# Side-chain changes in a minibinder against HrpD

The target was HrpD from Dickeya: MGTTAGAQETGATGRGGLSMIRVADDNDALRWSRWWCYGCLRQADPSWLDATVFSEDEMALAPVHHTAMRRRLGVAEVLPPAPESALLQLGQLDAGRRRQVLLLMAAVCRETPGELPETLAVWCRRLAKALRPGLWLPPTLTFDRHREQDALAILRCRFPQACWSRLQLLYPRDWRDGASQPPGGALPASRIISLCDAIIWKATDGNPAGHEVGSV

The starting minibinder was: GKEEYIELIEFVINYYRNAGDKKLEKFFKDMLEDAKKAKTPEELLKLFSERLQILKDILNSGDADDVENTELAFDLVEMMRASLKRQMRAQ

Backbone model:
């Protein structure tokens, strides 16, 4: 008799957005481990993979090159932490949708000029009213001159520190330095989680044109 | 500690069992038993190196039943070895 499968009964396919972590069954954890080890390299923004620096074999990510590529891209060689389905979800988005996560973050955290479609702007305003980020975000995160980098700093705080060297690969290499420093003092973890997860969910749900992932 | 490696190996066994990869399931079951017997970090490090060589030989020879699953196995054991080396140097 296999596992008592007690874990599956609790999953009951999970429950909406919150339950993404709770539907993490053995398949989700295998997906997490694959992503942790080499999938993150395959999802890296092109700015990390300069053809004048890397050989064709290295860029193809053949298994013999996984360790070397992790080292060259600064990916920490540490054991995978508990699965983070929000991070897997983020990695499954194409580059445009991943950038949209940062733009929505900026819009929610600071009212952004009307670059967003009205329905999306209304959604961002509603999330901002629910979470009131102006009451707990540090004033150094202004979301004006470097709004994507400021948003990436928030996203960095959502996940365990061990995840940063992999998360940063999903975005242009130049943005990592601007995202390096949330101010002293801890940001409110539950608010950060609610903010980031809602936005990642919205970016996944709302962009059918570039979305290939549904073909699992 | 050794306990975090034991937990990860147990976790991986479950994945290969559920994925139906009986060879890799057995590979990690055998590795688990040897890891439990290891009494020093040096013995555990030697075990990880030996298991990596087995996987490397399978990948290089083209004998892997499922290349993607075998690649994952190699990467996971290599990360265990790297983590253990770091822990040993910090001592």
């Amino acid at each position: 008799m296999g596992t008592t499968a007690g874990a599956q009964e609790t999953g009951a396919t999970g429950r909406g957005g919150l339950s993404m972590i709770r539907v993490a069954d053995d398949n989700d954890a295998l997906r997490w481990s694959r992503w942790w080890c080499y999938g993150c390299l395959r999802q890296a923004d092109p700015s990390w993979l300069d053809a004048t620096v890397f050989s064709e074999d290295e860029m193809a990510l053949a298994p013999v090159h996984h360790t070397a590529m992790r080292r060259r891209l600064g990916v920490a060689e540490v054991l995978p932490p508990a699965p983070e389905s929000a991070l897997l979800q983020l990695g499954q988005l194409d580059a445009g949708r991943r950038r949209q996560v940062l733009l929505l973050m900026a819009a929610v955290c600071r009212e952004t000029p009307g670059e967003l479609p009205e329905t999306l702007a209304v959604w961002c305003r509603r999330l901002a009213k629910a979470l009131r980020p102006g009451l707990w975000l540090p004033p150094t995160l202004t979301f004006d001159r470097h709004r994507e980098q400021d948003a990436l700093a928030i996203l960095r705080c959502r996940f365990p520190q061990a995840c940063w060297s992999r998360l940063q690969l999903l975005y242009p290499r130049d943005w990592r330095d601007g995202a390096s420093q949330p101010p002293g003092g801890a940001l409110p973890a539950s608010r950060i989680i609610s903010l980031c997860d809602a936005i990642i969910w919205k970016a996944t749900d709302g962009n059918p044109a570039g979305h290939e992932v549904g073909s699992v | 500690g050794k306990e975090e490696y034991i937990e990860l190996i147990e976790f991986v066994i479950n994945y290969y069992r559920n994925a139906g990869d009986k060879k890799l399931e057995k590979f990690f079951k055998d590795m688990l038993e040897d890891a439990k017997k290891a009494k020093t970090p040096e013995e555990l490090l030697k075990l990880f190196s030996e298991r990596l060589q087995i996987l490397k030989d399978i990948l290089n020879s083209g004998d892997a039943d499922d290349v993607e699953n075998t690649e994952l196995a190699f990467d996971l054991v290599e990360m265990m070895r790297a983590s253990l080396k770091r822990q040993m140097r910090a001592q």

All structures and outcomes here were computed, and none was measured experimentally.

## Trial 1: Positions 8, 74 and 79

Changing binder leucine 8 to phenylalanine, phenylalanine 74 to isoleucine and methionine 79 to isoleucine made predicted binding far stronger, and this variant became the running best. Phe8 kept leucine's contact with target Leu79 and also reached Pro80. Binder Ile79 stayed against target Cys37 and Arg70 while trading Trp36 for Leu79. Position 74 made no steady contact either way. Better nonpolar packing around target Leu79 may explain the gain, although no change was isolated.

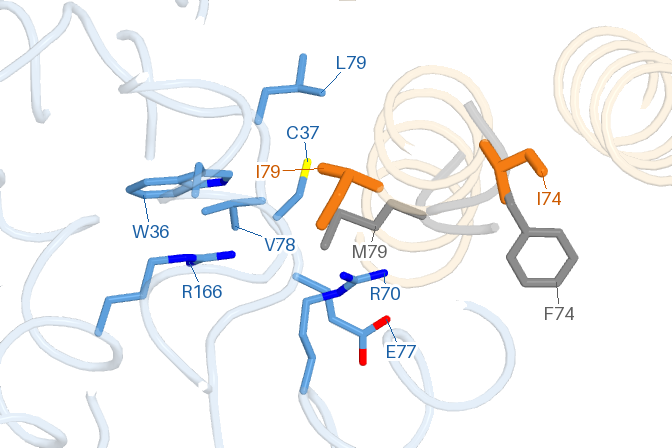
Methionine 79 to isoleucine and phenylalanine 74 to isoleucine, with old side chains gray, new ones orange and target residues, including Cys37, Arg70 and Leu79, blue. Each close-up shows one of several predicted models, with close polar atoms joined by dashes; only those that persist from model to model count as bonds in the text.

## Trial 2: Positions 76 and 82

Leucine 76 to valine with alanine 82 to valine gave a far poorer predicted binder. Leu76 had rested on target Cys37, and Ala82 on target Glu77. Valine shortens the first, enlarges the second and favors helices less than either. The variant could not be placed reliably, however, so the cause stayed uncertain.

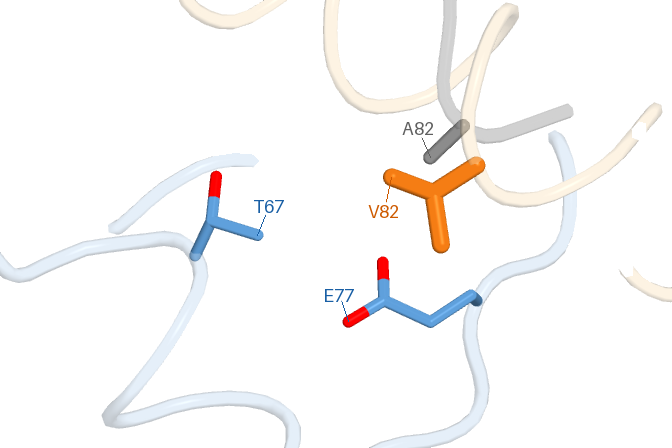
Alanine 82 to valine, with target Thr67 and Glu77.

## Trial 3: Positions 4, 80 and 86

Together, glutamate 4 to leucine, methionine 80 to glutamine and arginine 86 to methionine were predicted to be strongly deleterious. Glu4 and Met80 had both touched target Leu79, while Arg86 only grazed target Glu77 and Val78. Polar glutamine may suit that greasy patch poorly, but no dependable bound model emerged to check this.

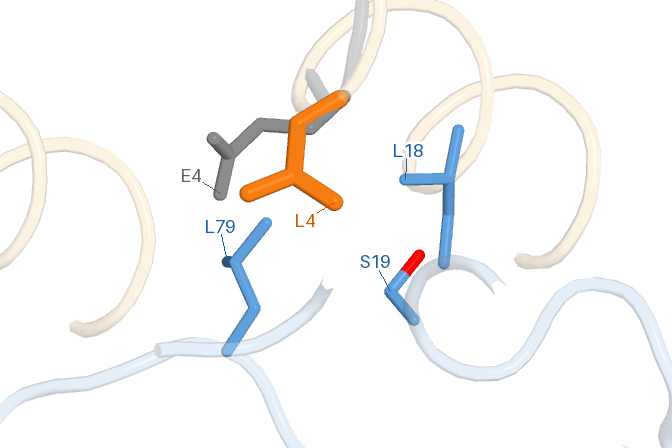
Glutamate 4 to leucine, overlaid on the earlier pose, with target Leu18, Ser19 and Leu79.

## Trial 4: Positions 60 and 74

With asparagine 60 to lysine and isoleucine 74 to phenylalanine, predicted binding was far stronger, and both changes were kept. Neither old residue had steadily touched the target. Lys60 and its neighbor Leu59 now lay against target Leu61, and the restored Phe74 covered target Pro63 and Val64. Lysine's long hydrocarbon stem and the aromatic ring plausibly extended the nonpolar interface. Phe74 had lacked these contacts in the starting design, so its role seemed to depend on its surroundings.

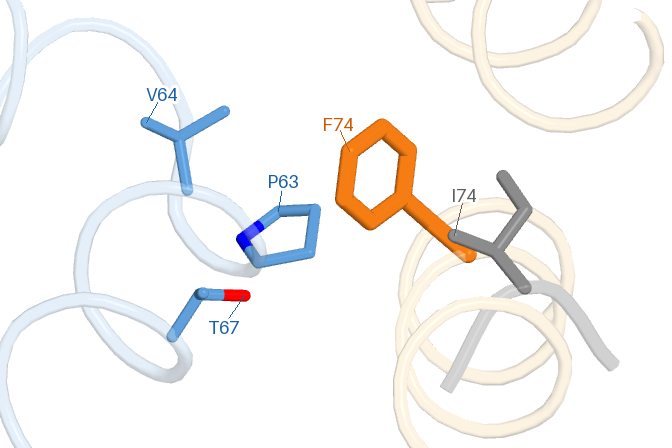
Isoleucine 74 to phenylalanine, with target Pro63, Val64 and Thr67.

## Trial 5: Position 79

Isoleucine 79 to leucine alone produced a far poorer predicted binder. The side chain moved from target Arg70 and Leu79 to Glu77 and Val78. Farther away, binder Leu59 and Lys60 let go of target Leu61, and Phe74 lost target Pro63. Because the two residues are isomers, branching and shape probably mattered more than hydrophobicity alone.

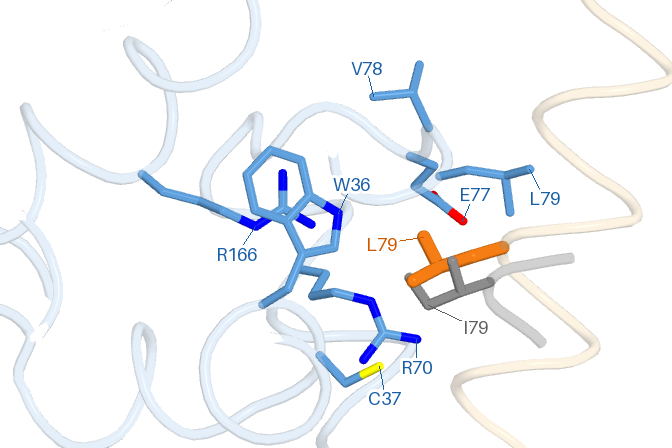
Isoleucine 79 to leucine, with target Arg70, Glu77, Val78 and Leu79.

## Trial 6: Positions 5, 59 and 79

Tyrosine 5 to glutamine, leucine 59 to histidine and isoleucine 79 to glutamine left predicted binding far weaker. Gln5 only brushed target Leu79, where tyrosine had packed, and His59 lost leucine's hold on target Leu61 and Pro63. Gln79 formed hydrogen bonds to target Trp36 and Arg166 but gave up Leu79. The new bonds apparently could not repay the lost packing, perhaps because polar groups must shed water to form them.

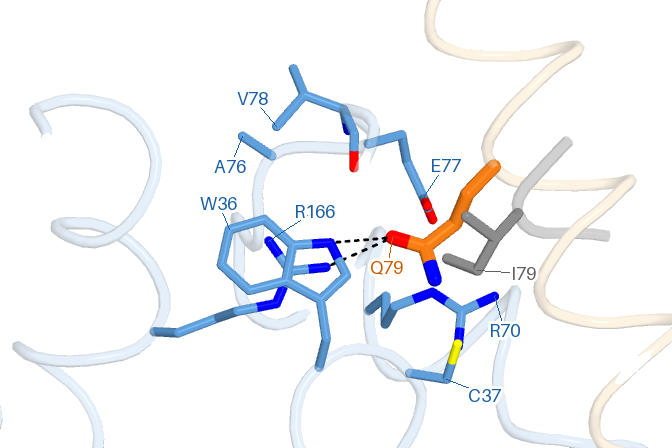
Isoleucine 79 to glutamine, with target Trp36, Arg70 and Arg166.

## Trial 7: Positions 5, 74 and 75

The combination of tyrosine 5 to phenylalanine, phenylalanine 74 to tyrosine and aspartate 75 to glutamine was predicted to be deleterious. Both rings kept their partners. Gln75 preserved the hydrogen bond to target His66, but the salt bridge to target Arg70 became a hydrogen bond, and binder Leu76 lost target Cys37. Removing the charge pair was a plausible cause, though it was not tested alone.

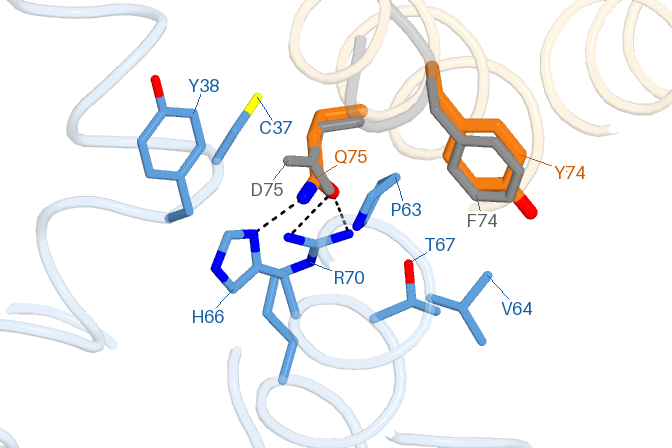
Aspartate 75 to glutamine and phenylalanine 74 to tyrosine, with target Pro63, Val64, His66 and Arg70.

## Trial 8: Positions 5, 79 and 80

Changing tyrosine 5 to lysine, isoleucine 79 to methionine and methionine 80 to phenylalanine yielded a far poorer predicted binder. Lys5 and Phe80 made no steady contact, and Met79 settled against target Trp36, Cys37 and Arg70. All three positions, along with binder Glu4, lost target Leu79, suggesting that uncovering this leucine was costly.

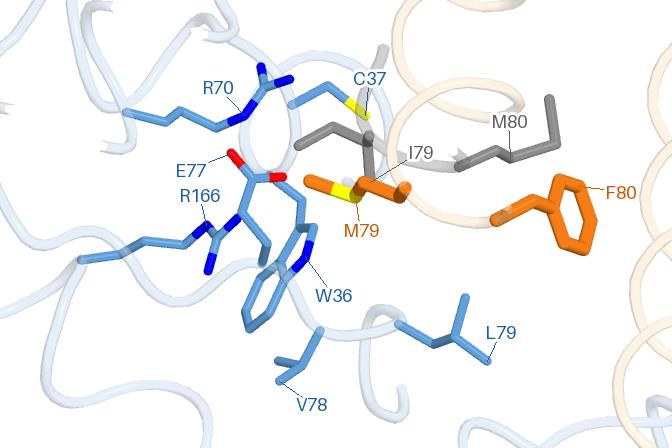
Isoleucine 79 to methionine and methionine 80 to phenylalanine, with target Trp36, Cys37, Arg70 and Leu79.

## Trial 9: Positions 4 and 7

Glutamate 4 to lysine plus glutamate 7 to lysine was predicted to be neutral, so the running best stood. Lys4 touched target Leu79 as glutamate had, and position 7 remained without a steady partner. The contact at position 4 likely used the side chain's carbon stem, whichever charge it carried.

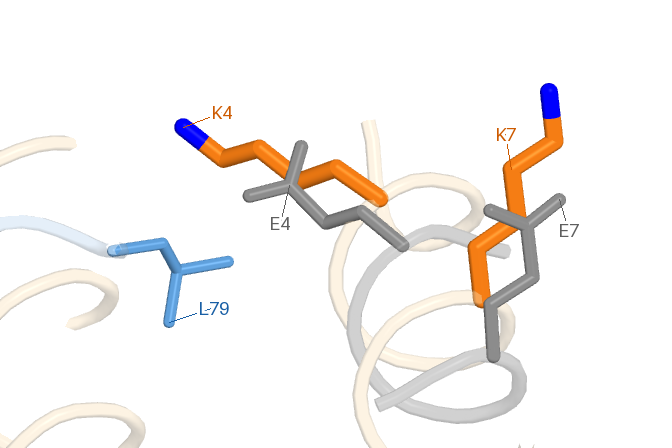
Glutamate 4 to lysine and glutamate 7 to lysine, with target Leu79.

## Trial 10: Positions 56 and 74

After lysine 56 to glutamate and phenylalanine 74 to tryptophan, predicted binding was far weaker. Position 56 lost its light touch on target Leu61, while Trp74 left target Pro63 and Val64 and merely skimmed Thr67. The binder shifted, and its Leu59 and Lys60 also parted from target Leu61. Tryptophan may have been too bulky, although the charge reversal could have contributed.

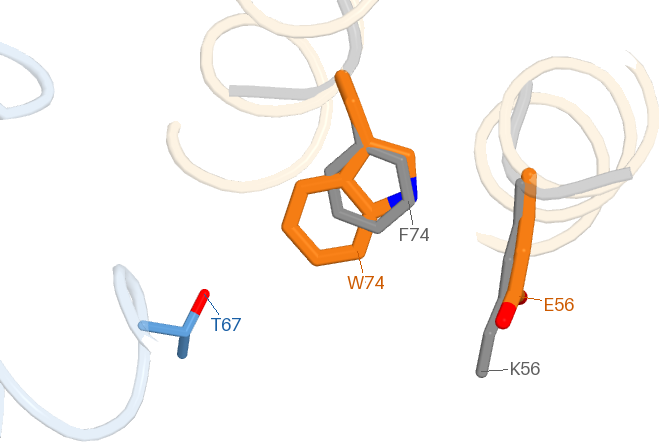
Phenylalanine 74 to tryptophan and lysine 56 to glutamate, with target Thr67 and the old binder overlaid on the new pose.

## Trial 11: Position 15

Tyrosine 15 to valine was predicted to be beneficial and joined the running best. Tyrosine had touched target Leu30 and hydrogen bonded to Arg34. Valine gave up that bond but nestled against both Ala29 and Leu30. Binder Asn18 gained a hydrogen bond to target Asp26, and Leu72 reached target Ser33. The smaller side chain may have let the binder sit more snugly against this target helix.

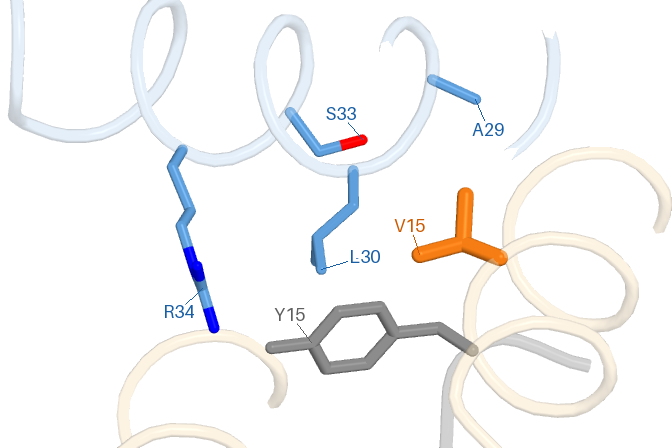
Tyrosine 15 to valine, with target Ala29, Leu30, Ser33 and Arg34.

## Trial 12: Positions 75 and 83

Aspartate 75 to methionine with serine 83 to valine weakened predicted binding. Val83 kept serine's contacts with target Val78 and Leu79. Met75 added packing against target Tyr38 but lost both the His66 hydrogen bond and the Arg70 salt bridge. As in trial 7, this pointed toward a preference for a carboxylate here.

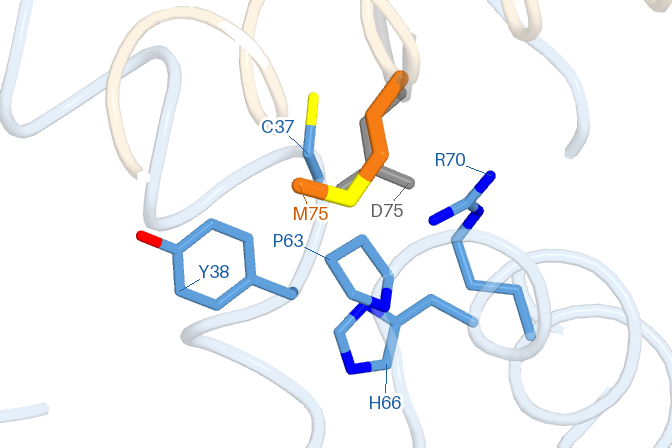
Aspartate 75 to methionine, with target Tyr38, His66 and Arg70.

## Trial 13: Position 56

Lysine 56 to tryptophan left predicted binding about the same and was not kept. Lysine had touched only target Leu61, whereas tryptophan also reached Ala60 and Val64. The contacts did not explain why this broader coverage brought no gain.

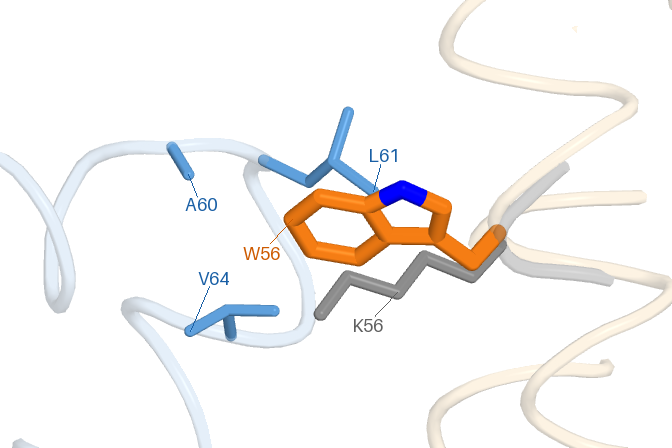
Lysine 56 to tryptophan, with target Ala60, Leu61 and Val64.

## Trial 14: Position 78

Changing glutamate 78 to glutamine was predicted to be neutral, and glutamate stayed. These similarly shaped side chains both leaned on target Thr67, so the negative charge seemed dispensable here.

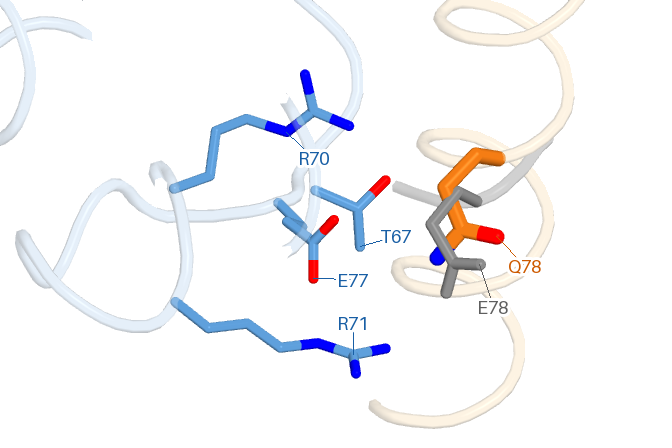
Glutamate 78 to glutamine, with target Thr67, Arg70, Arg71 and Glu77.

## Trial 15: Positions 8 and 72

Phenylalanine 8 to asparagine and leucine 72 to tyrosine made a far poorer predicted binder. Phe8 had covered target Leu79 and Pro80, and Leu72 had fitted against target Ser33, Arg34 and Cys37. Lost nonpolar surface at one site or crowding at the other could be responsible, but the modelled complex was too uncertain to tell.

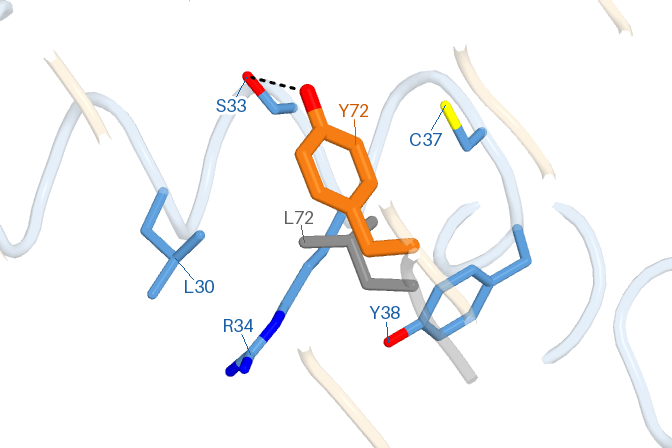
Leucine 72 to tyrosine, with target Ser33, Arg34 and Cys37.

## Trial 16: Positions 4 and 11

Glutamate 4 to tyrosine with phenylalanine 11 to tyrosine was predicted to be deleterious. Tyr4 stayed on target Leu79 and added a hydrogen bond to its backbone. Tyr11 left target Ala29 and Pro83 for Ile21, the binder shifted, and its Ser83 lost target Leu79. The added hydroxyl at position 11 may have suited phenylalanine's nonpolar site poorly.

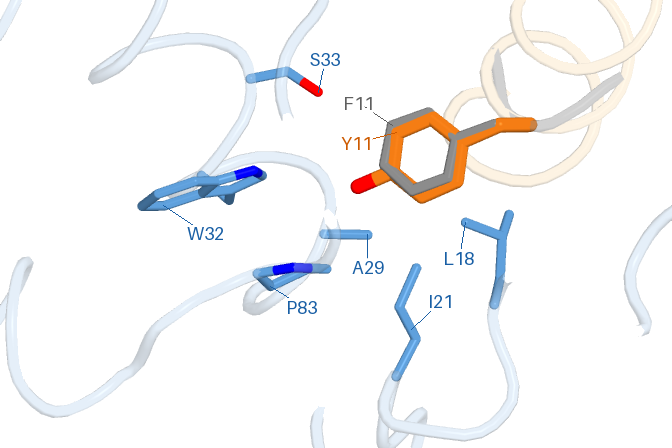
Phenylalanine 11 to tyrosine, with target Ile21, Ala29 and Pro83 and the old binder overlaid on the new pose.

## What HrpD wants from a binder

The best design overall came from trial 11 and was a far better predicted binder than the start, differing from it by Phe8, Val15, Lys60 and Ile79: GKEEYIEFIEFVINVYRNAGDKKLEKFFKDMLEDAKKAKTPEELLKLFSERLQILKDILKSGDADDVENTELAFDLVEIMRASLKRQMRAQ

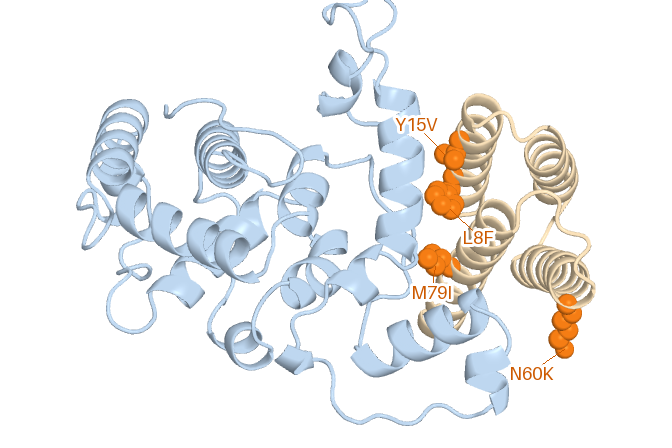
The final complex, with the target pale blue, the binder pale orange and side chains that differ from the start as orange spheres.

The predictions favored surrounding target Leu79 with largely nonpolar binder side chains: Tyr5, Phe8, Met80 and especially Ile79, where even leucine was costly. They also favored binder Leu59, Lys60 and Phe74 over target Leu61, Pro63 and Val64. Along the target helix from Ala29 to Cys37, the preferred binder residues were Phe11, a small Val15, Leu72 and Leu76. Amid this packing, binder Asp75 was favored as the charged partner of target Arg70 and for its hydrogen bond to His66.

Binder positions 4, 7, 56 and 78 each tolerated a change without predicted gain. The predictions argued against polar replacements in the nonpolar patches, larger rings at 11 and 74, aromatics at 72 and 80, and an uncharged residue at 75, although these warnings came from changes made in combination.